User: The target is a Burkholderia acetyltransferase, annotated as including N-acetylase of ribosomal protein.

Target sequence: MSTPSKIETARLTLRRWQPVDAGALSALHADPDVTAWLARGPMSVDEASDVIARFDAHFDAYGFGPWAVERRADGMLIGVCGLSREVRATHPMAPCVEIMWRQARHAWGHGYVAEAAAAALADGFERIGLGEILAWTADTNLRSQHVMQRLGMQRQPARDFDHPALPEGHALRRHVVYAARAAGLAGA

Starting minibinder: SIDIVMKLLDLLFYSDDPEVKKLFRQVIKMRKGEKPEKFVENVRKVFKDFSKEAVDEFISWVLN

Predicted starting complex, target first:
Amino acid sequence: MSTPSKIETARLTLRRWQPVDAGALSALHADPDVTAWLARGPMSVDEASDVIARFDAHFDAYGFGPWAVERRADGMLIGVCGLSREVRATHPMAPCVEIMWRQARHAWGHGYVAEAAAAALADGFERIGLGEILAWTADTNLRSQHVMQRLGMQRQPARDFDHPALPEGHALRRHVVYAARAAGLAGA
Amino acid sequence: SIDIVMKLLDLLFYSDDPEVKKLFRQVIKMRKGEKPEKFVENVRKVFKDFSKEAVDEFISWVLN
Repeated sequence: MSTPSKIETARLTLRRWQPVDAGALSALHADPDVTAWLARGPMSVDEASDVIARFDAHFDAYGFGPWAVERRADGMLIGVCGLSREVRATHPMAPCVEIMWRQARHAWGHGYVAEAAAAALADGFERIGLGEILAWTADTNLRSQHVMQRLGMQRQPARDFDHPALPEGHALRRHVVYAARAAGLAGA
Repeated sequence: SIDIVMKLLDLLFYSDDPEVKKLFRQVIKMRKGEKPEKFVENVRKVFKDFSKEAVDEFISWVLN
């Protein structure tokens, strides 16, 4: 089972990260609309380089990881999408495989996240042989939840959790969980 | 186990301690073929409270 260097969709290339991507990844996280639902704010170029190295190490270790999402029409890096194994004992959902995505504001509104995420899920079930892939977000993040629903992921209310670093009553504290299973992704 | 290796790598990556973050970057350099001095010594110092077996597995993964 060799790791592919990329996954191609109708409009996107999901590819391995390169060191030169650090600037674009940093710039993506400069937009507060992109970071509104993330545990982090702006990301320096040095921090983006560390993130890229972490993603690359994940691919080396597991044969999968978060991809750099490139738009084929112009070759522009528009975001991040892919699978990450959560092994930290302090994470409420550990152990699991999460699908995650982030997209530059200028690329919103074209269905690119759903297109990339569908390809990543298919790769996870078909090539990697995963049984279940999770997604989660703040219960108020309706945009990301709509993507999860469009992907056919199933709501898992019994698995919802509170972000351990946020106080009771904080707007982002409650996280909702969705799951995709290989048998559960049959059409809508 | 590769999960143990990635757990230790994540402890380096998510740390706020500058010396621990420096070790993360040394790990990345080692895997790209650079030979940072005192790498094994630095790993054992940072992970002094972990089992020898887990730390040895991590070191082996980085060096191979």

All structures and binding effects here are computed, and none has been measured experimentally.

The first mutant makes two binder edits, F13Y and V43L. F13 in helix 1 rests against target D50, V51 and R54, while V43 in helix 3 has no stable target contact. How does it fare?

Reply: It underperforms in silico, so the starting design remains the incumbent. Y13 touches the same residues, and L43 stays off the target. The added hydroxyl may be awkward to bury near target D50, but the larger L43 could also disturb the binder's fold.

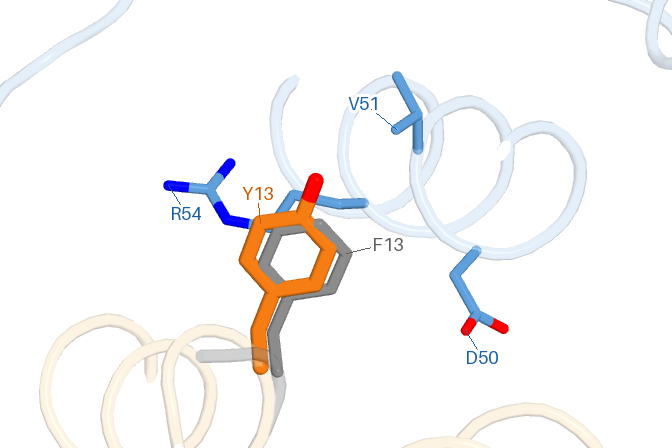
F13Y beside target D50, V51 and R54, with the old side chain gray, the new one orange and target residues blue. Dashes in these pictures mark polar contacts in a single prediction; the discussion ignores those that don't recur across predictions.

User: What about D3F with R25Q? Binder D3 in helix 1 hydrogen-bonds to target Y62 and touches V87. Binder R25 in helix 2 forms a salt bridge with target D50.

Reply: Predicted affinity is lower. The binder docks differently, and neither new side chain holds a target contact. Losing polar anchors on both helices is a plausible cause, though their shares cannot be separated.

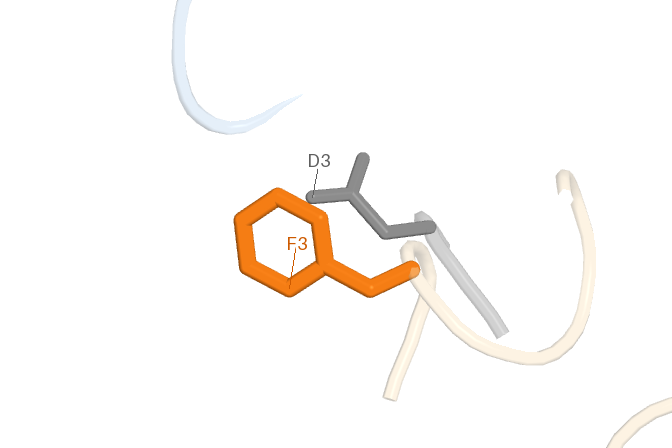
D3F, with the old binder laid onto the new pose.

User: And V27A? This helix 2 valine makes no lasting contact with the target.

Reply: It brings a large predicted loss, and the binder can no longer be placed reliably. Target contacts do not explain this. The valine may support helix packing in this particular sequence.

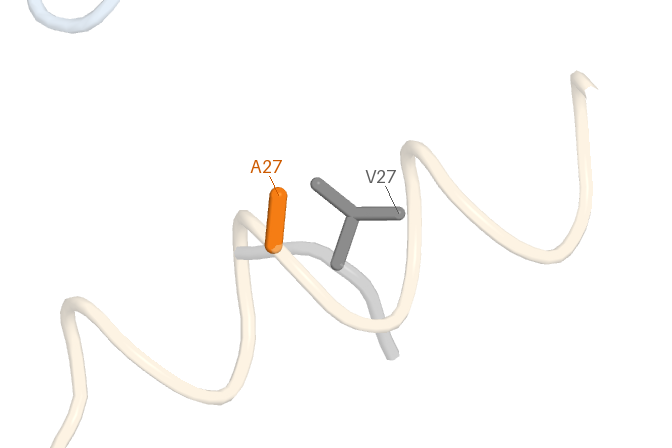
The site of V27A on the binder.

User: Next is Y14L with R25V. Binder Y14 in helix 1 lies against target R88, and binder R25 pairs with target D50.

Reply: The pair is expected to reduce affinity sharply. In a different binding orientation, L14 meets target V87 and V25 has no steady partner. Both the ring against arginine and the charge pair are gone, and either could account for the loss.

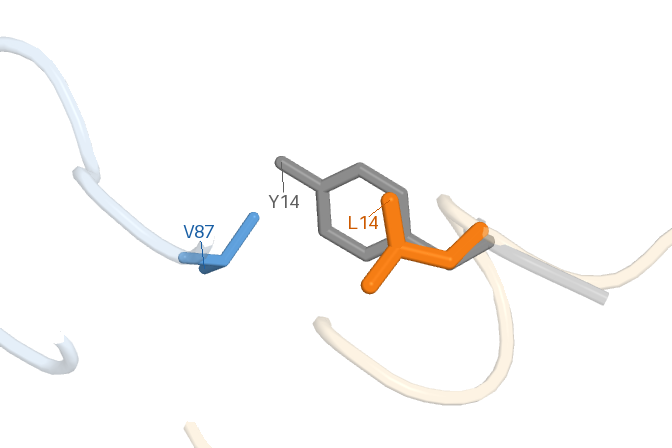
Y14L near target V87, with the old binder superimposed on the new pose.

User: What does K7R do? The helix 1 lysine leans on V87 in a target loop.

Reply: It gives a predicted gain, and this mutant becomes the incumbent. R7 hydrogen-bonds to the backbone of target V87. Arginine reaches farther than lysine and spreads its donors across a flat guanidinium group, which probably suits an exposed loop backbone.

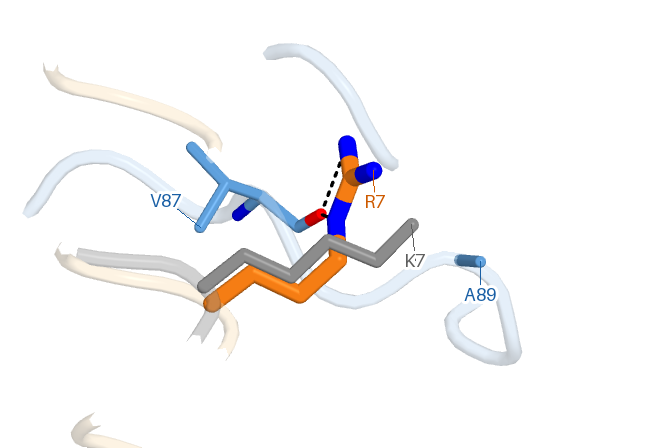
K7R with target V87 and A89.

User: On that background, how about V46Y, at a helix 3 position with no regular target contact?

Reply: It is predicted to be deleterious. Y46 does not engage the target either, so the interface offers no explanation. A bulky ring may fit poorly among the binder's helices.

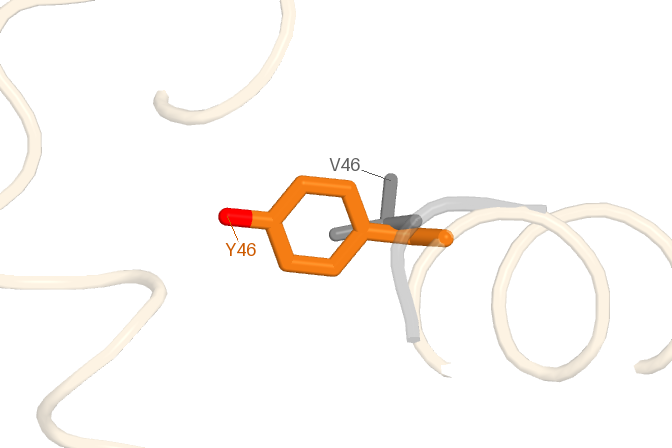
The site of V46Y on the binder.

User: What happens with D3G, at the aspartate that contacts target Y62 and V87?

Reply: The mutant underperforms the incumbent in silico. G3 keeps neither contact, and the binder sits differently. As a lone edit, it suggests that the aspartate helps orient the binder, although glycine may also loosen the start of helix 1.

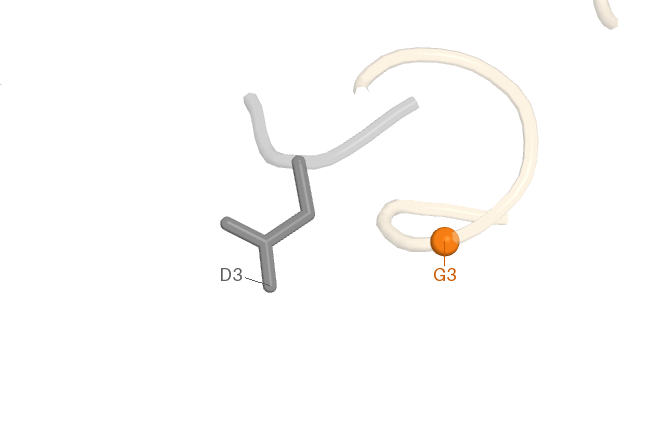
D3G, with the old binder overlaid on the new pose.

User: Suppose V27A comes with L63K in helix 4. Neither original residue has a stable target contact.

Reply: This mutant outperforms the incumbent in silico and replaces it, carrying K7R, V27A and L63K forward. A27 and K63 also stay off the target, so any benefit is presumably indirect, through the binder's packing or surface charge. V27A alone gives a large predicted loss in the starting design, so context seems to matter. Both R7 and K63 differ from that setting, and L63K is never tried alone, so the credit belongs to the pair.

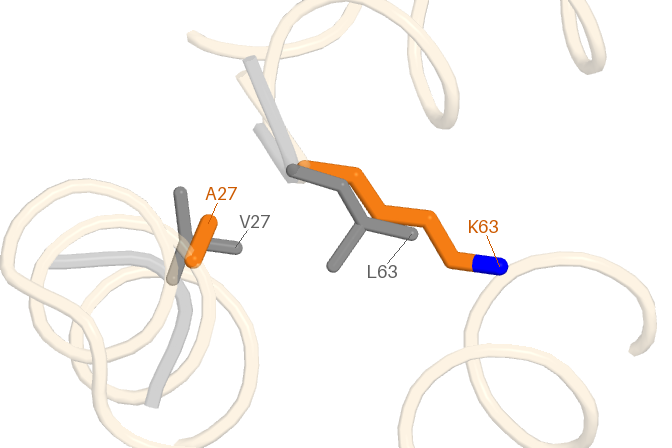
The sites of V27A and L63K on the binder.

User: How about R7L with I28Y? Binder R7 bonds to the backbone of target V87, and binder I28 in helix 2 touches target A53.

Reply: Together they are predicted to be neutral, and the incumbent stays. L7 gives up the backbone bond and rests on target R88. Y28 still touches target A53 and adds packing and a hydrogen bond with D56. Elsewhere, binder K32 gains a salt bridge to target D56, and binder W61 meets target A61. These additions may offset the lost bond.

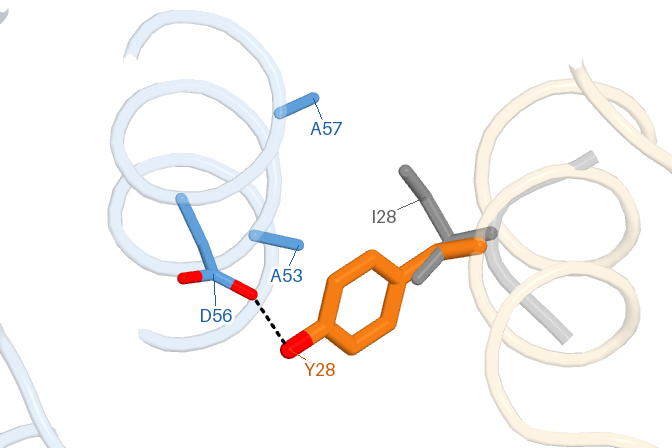
I28Y with target A53, D56 and A57.

User: And I28F alone, replacing the isoleucine against target A53?

Reply: That is a predicted loss. F28 touches target A53 and A57, binder M6 also reaches target A57, and binder Y14 reaches target R54, so lost contacts are not the explanation. Perhaps a rigid ring fits less comfortably here and, unlike tyrosine, has no hydroxyl to compensate by bonding to target D56.

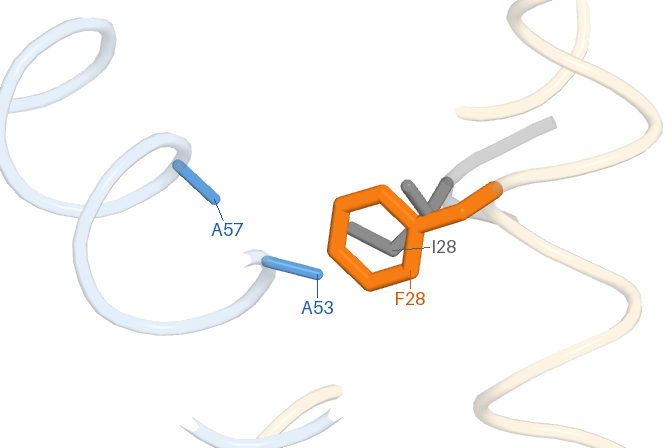
I28F with target A53 and A57.

User: Next come D10L and F13P in helix 1. D10 forms a salt bridge with target R54 and touches R88, while F13 covers target D50, V51 and R54.

Reply: Predicted affinity is far lower. L10 touches target R54 but cannot pair with its charge, P13 loses the ring's contacts, and binder Y14 comes away from target R88. Proline also lacks the backbone NH that a helix uses, so distortion may compound the damage. Neither edit can be blamed alone.

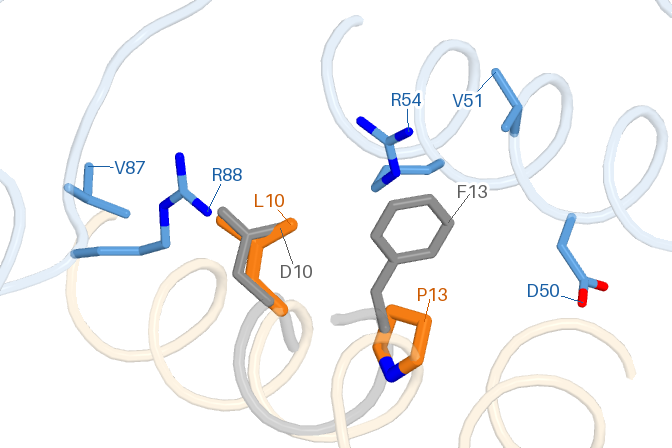
D10L and F13P with target D50, V51, R54, V87 and R88.

User: What about I2M with D3Y? At the start of helix 1, I2 sits against target A61 and Y62, and D3 contacts target Y62 and V87.

Reply: The combination is expected to reduce affinity. M2 keeps the same partners, but Y3 turns to target R85, packing against it and forming a hydrogen bond. Binder R7 also loses its bond to target V87. The new interaction seems a poor trade, though a cost from methionine cannot be excluded.

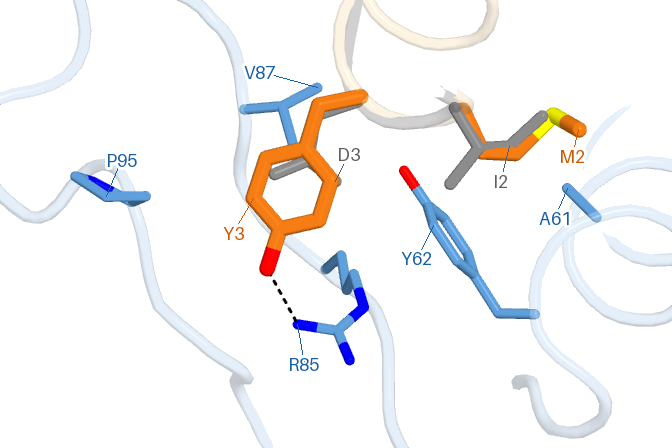
D3Y and I2M with target A61, Y62, R85, V87 and P95.

User: And D10Q with R25V? Binder D10 pairs with target R54 and touches R88, and binder R25 pairs with target D50.

Reply: They are predicted to be strongly deleterious. No dependable binding arrangement emerges, so new contacts cannot be assigned. Both edits remove a charge that complements the target, which suggests that these salt bridges together help position the binder.

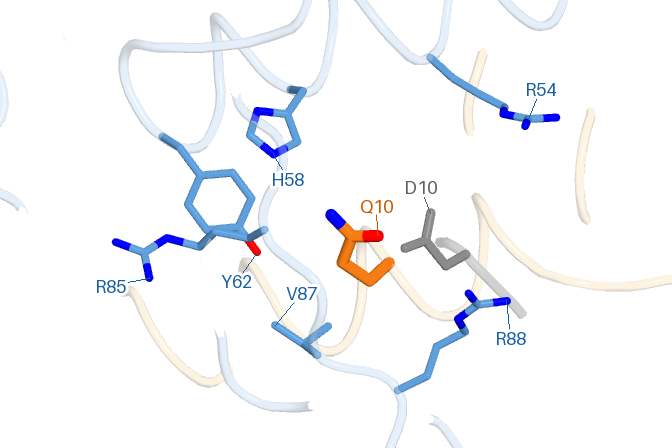
D10Q with target R54, H58, Y62, R85, V87 and R88.

User: How does I2V fare, at the isoleucine touching target A61 and Y62?

Reply: Predicted affinity is essentially unchanged, and the incumbent keeps I2. V2 reaches both target residues, so a smaller branched hydrophobic side chain appears sufficient.

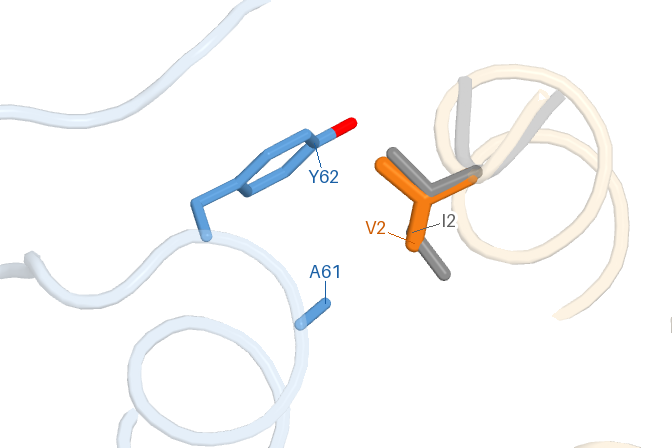
I2V with target A61 and Y62.

User: What about D3Q? The aspartate hydrogen-bonds to target Y62 and lies against V87.

Reply: It underperforms in silico. Q3 only grazes target Y62, R85 and V87. Glutamine is polar but longer and uncharged, so aspartate's short reach, its charge or both probably matter. That fits the predicted losses in the mutants carrying glycine, phenylalanine or tyrosine here.

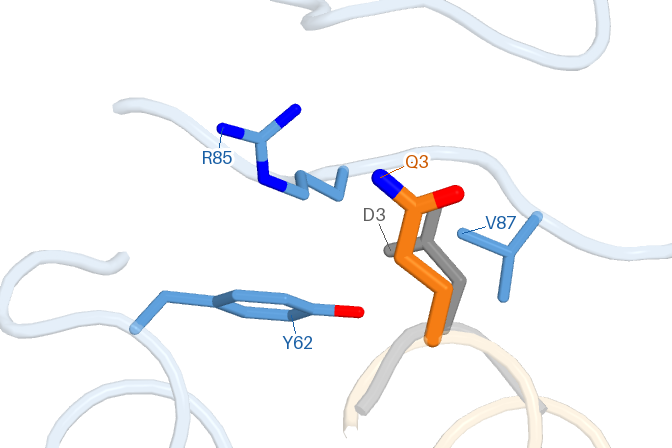
D3Q with target Y62, R85 and V87.

User: Consider R7N with I28A. Binder R7 bonds to the backbone of target V87, and binder I28 rests on target A53.

Reply: The result is a large predicted loss. The binder shifts, with N7 hydrogen-bonding to target R85, A28 touching target D60, and binder D3 slipping off target V87. Both replacements are shorter and may be unable to span the original gaps, though their effects are not separated.

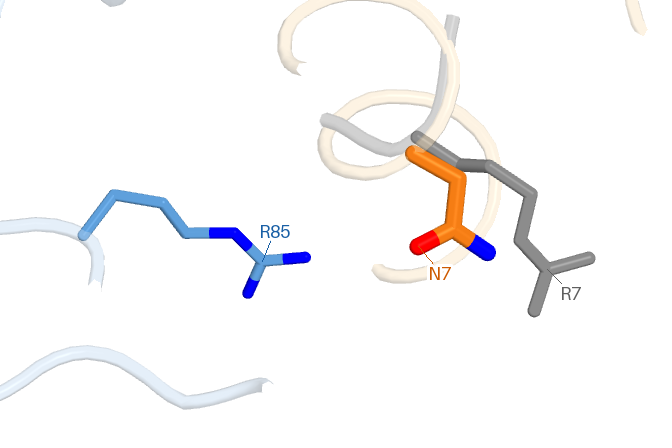
R7N near target R85, with the old binder laid onto the new pose.

User: And D10E with I28E? Binder D10 contacts target R54 and R88, and binder I28 meets target A53.

Reply: This mutant is expected to reduce affinity greatly, and its placement is too uncertain to read contacts from. E10 keeps the charge, but its extra length may spoil the salt bridge. E28 puts an acid at a nonpolar contact near acidic target residues. Either or both could be responsible.

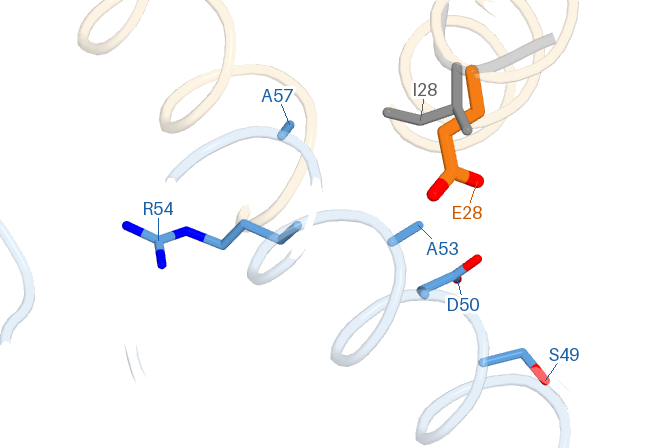
I28E with target S49, D50, A53, R54 and A57, with the mutant laid onto the earlier design's pose.

User: Which design is best overall, and what does this target want from a binder?

Reply: The best is the incumbent carrying K7R, V27A and L63K, with a confidently modeled interface and a large predicted gain over the start.

Final sequence: SIDIVMRLLDLLFYSDDPEVKKLFRQAIKMRKGEKPEKFVENVRKVFKDFSKEAVDEFISWVKN

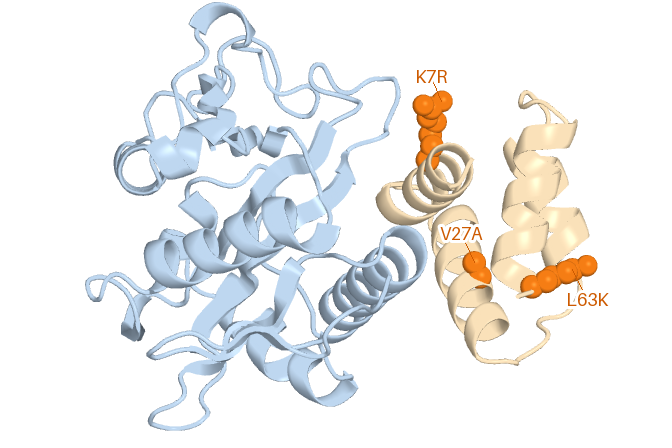
The final complex, with the target pale blue, the binder pale orange and the side chains from K7R, V27A and L63K as orange spheres.

The predictions favor a binding face on helices 1 and 2 that combines matched charges with nonpolar packing. On helix 1, they favor aspartate at position 3 for target Y62, arginine at 7 for the backbone of target V87, and aspartate at 10 for target R54. On helix 2, binder R25 and R31 pair with target D50 and D60, respectively. Single edits support positions 3 and 7, whereas 10 and 25 change only alongside other edits and 31 is untested.

For packing, the favored design places binder I2 and M6 against target A61 and Y62, with M6 also reaching target H58, and valine serves about equally at position 2. Binder F13 and F24 cover the target helix from D50 to R54, and binder Y14 lies on target R88, though no edit isolates these rings. At binder position 28, facing target A53, isoleucine is preferred to phenylalanine, while tyrosine is tolerated together with R7L.

The predictions argue against replacing binder D3, stripping the salt bridges, putting glycine or proline into helix 1, or shortening positions 7 and 28 together. Extra contacts alone do not ensure a predicted gain, and edits away from the interface need to be judged in the sequence that will carry them.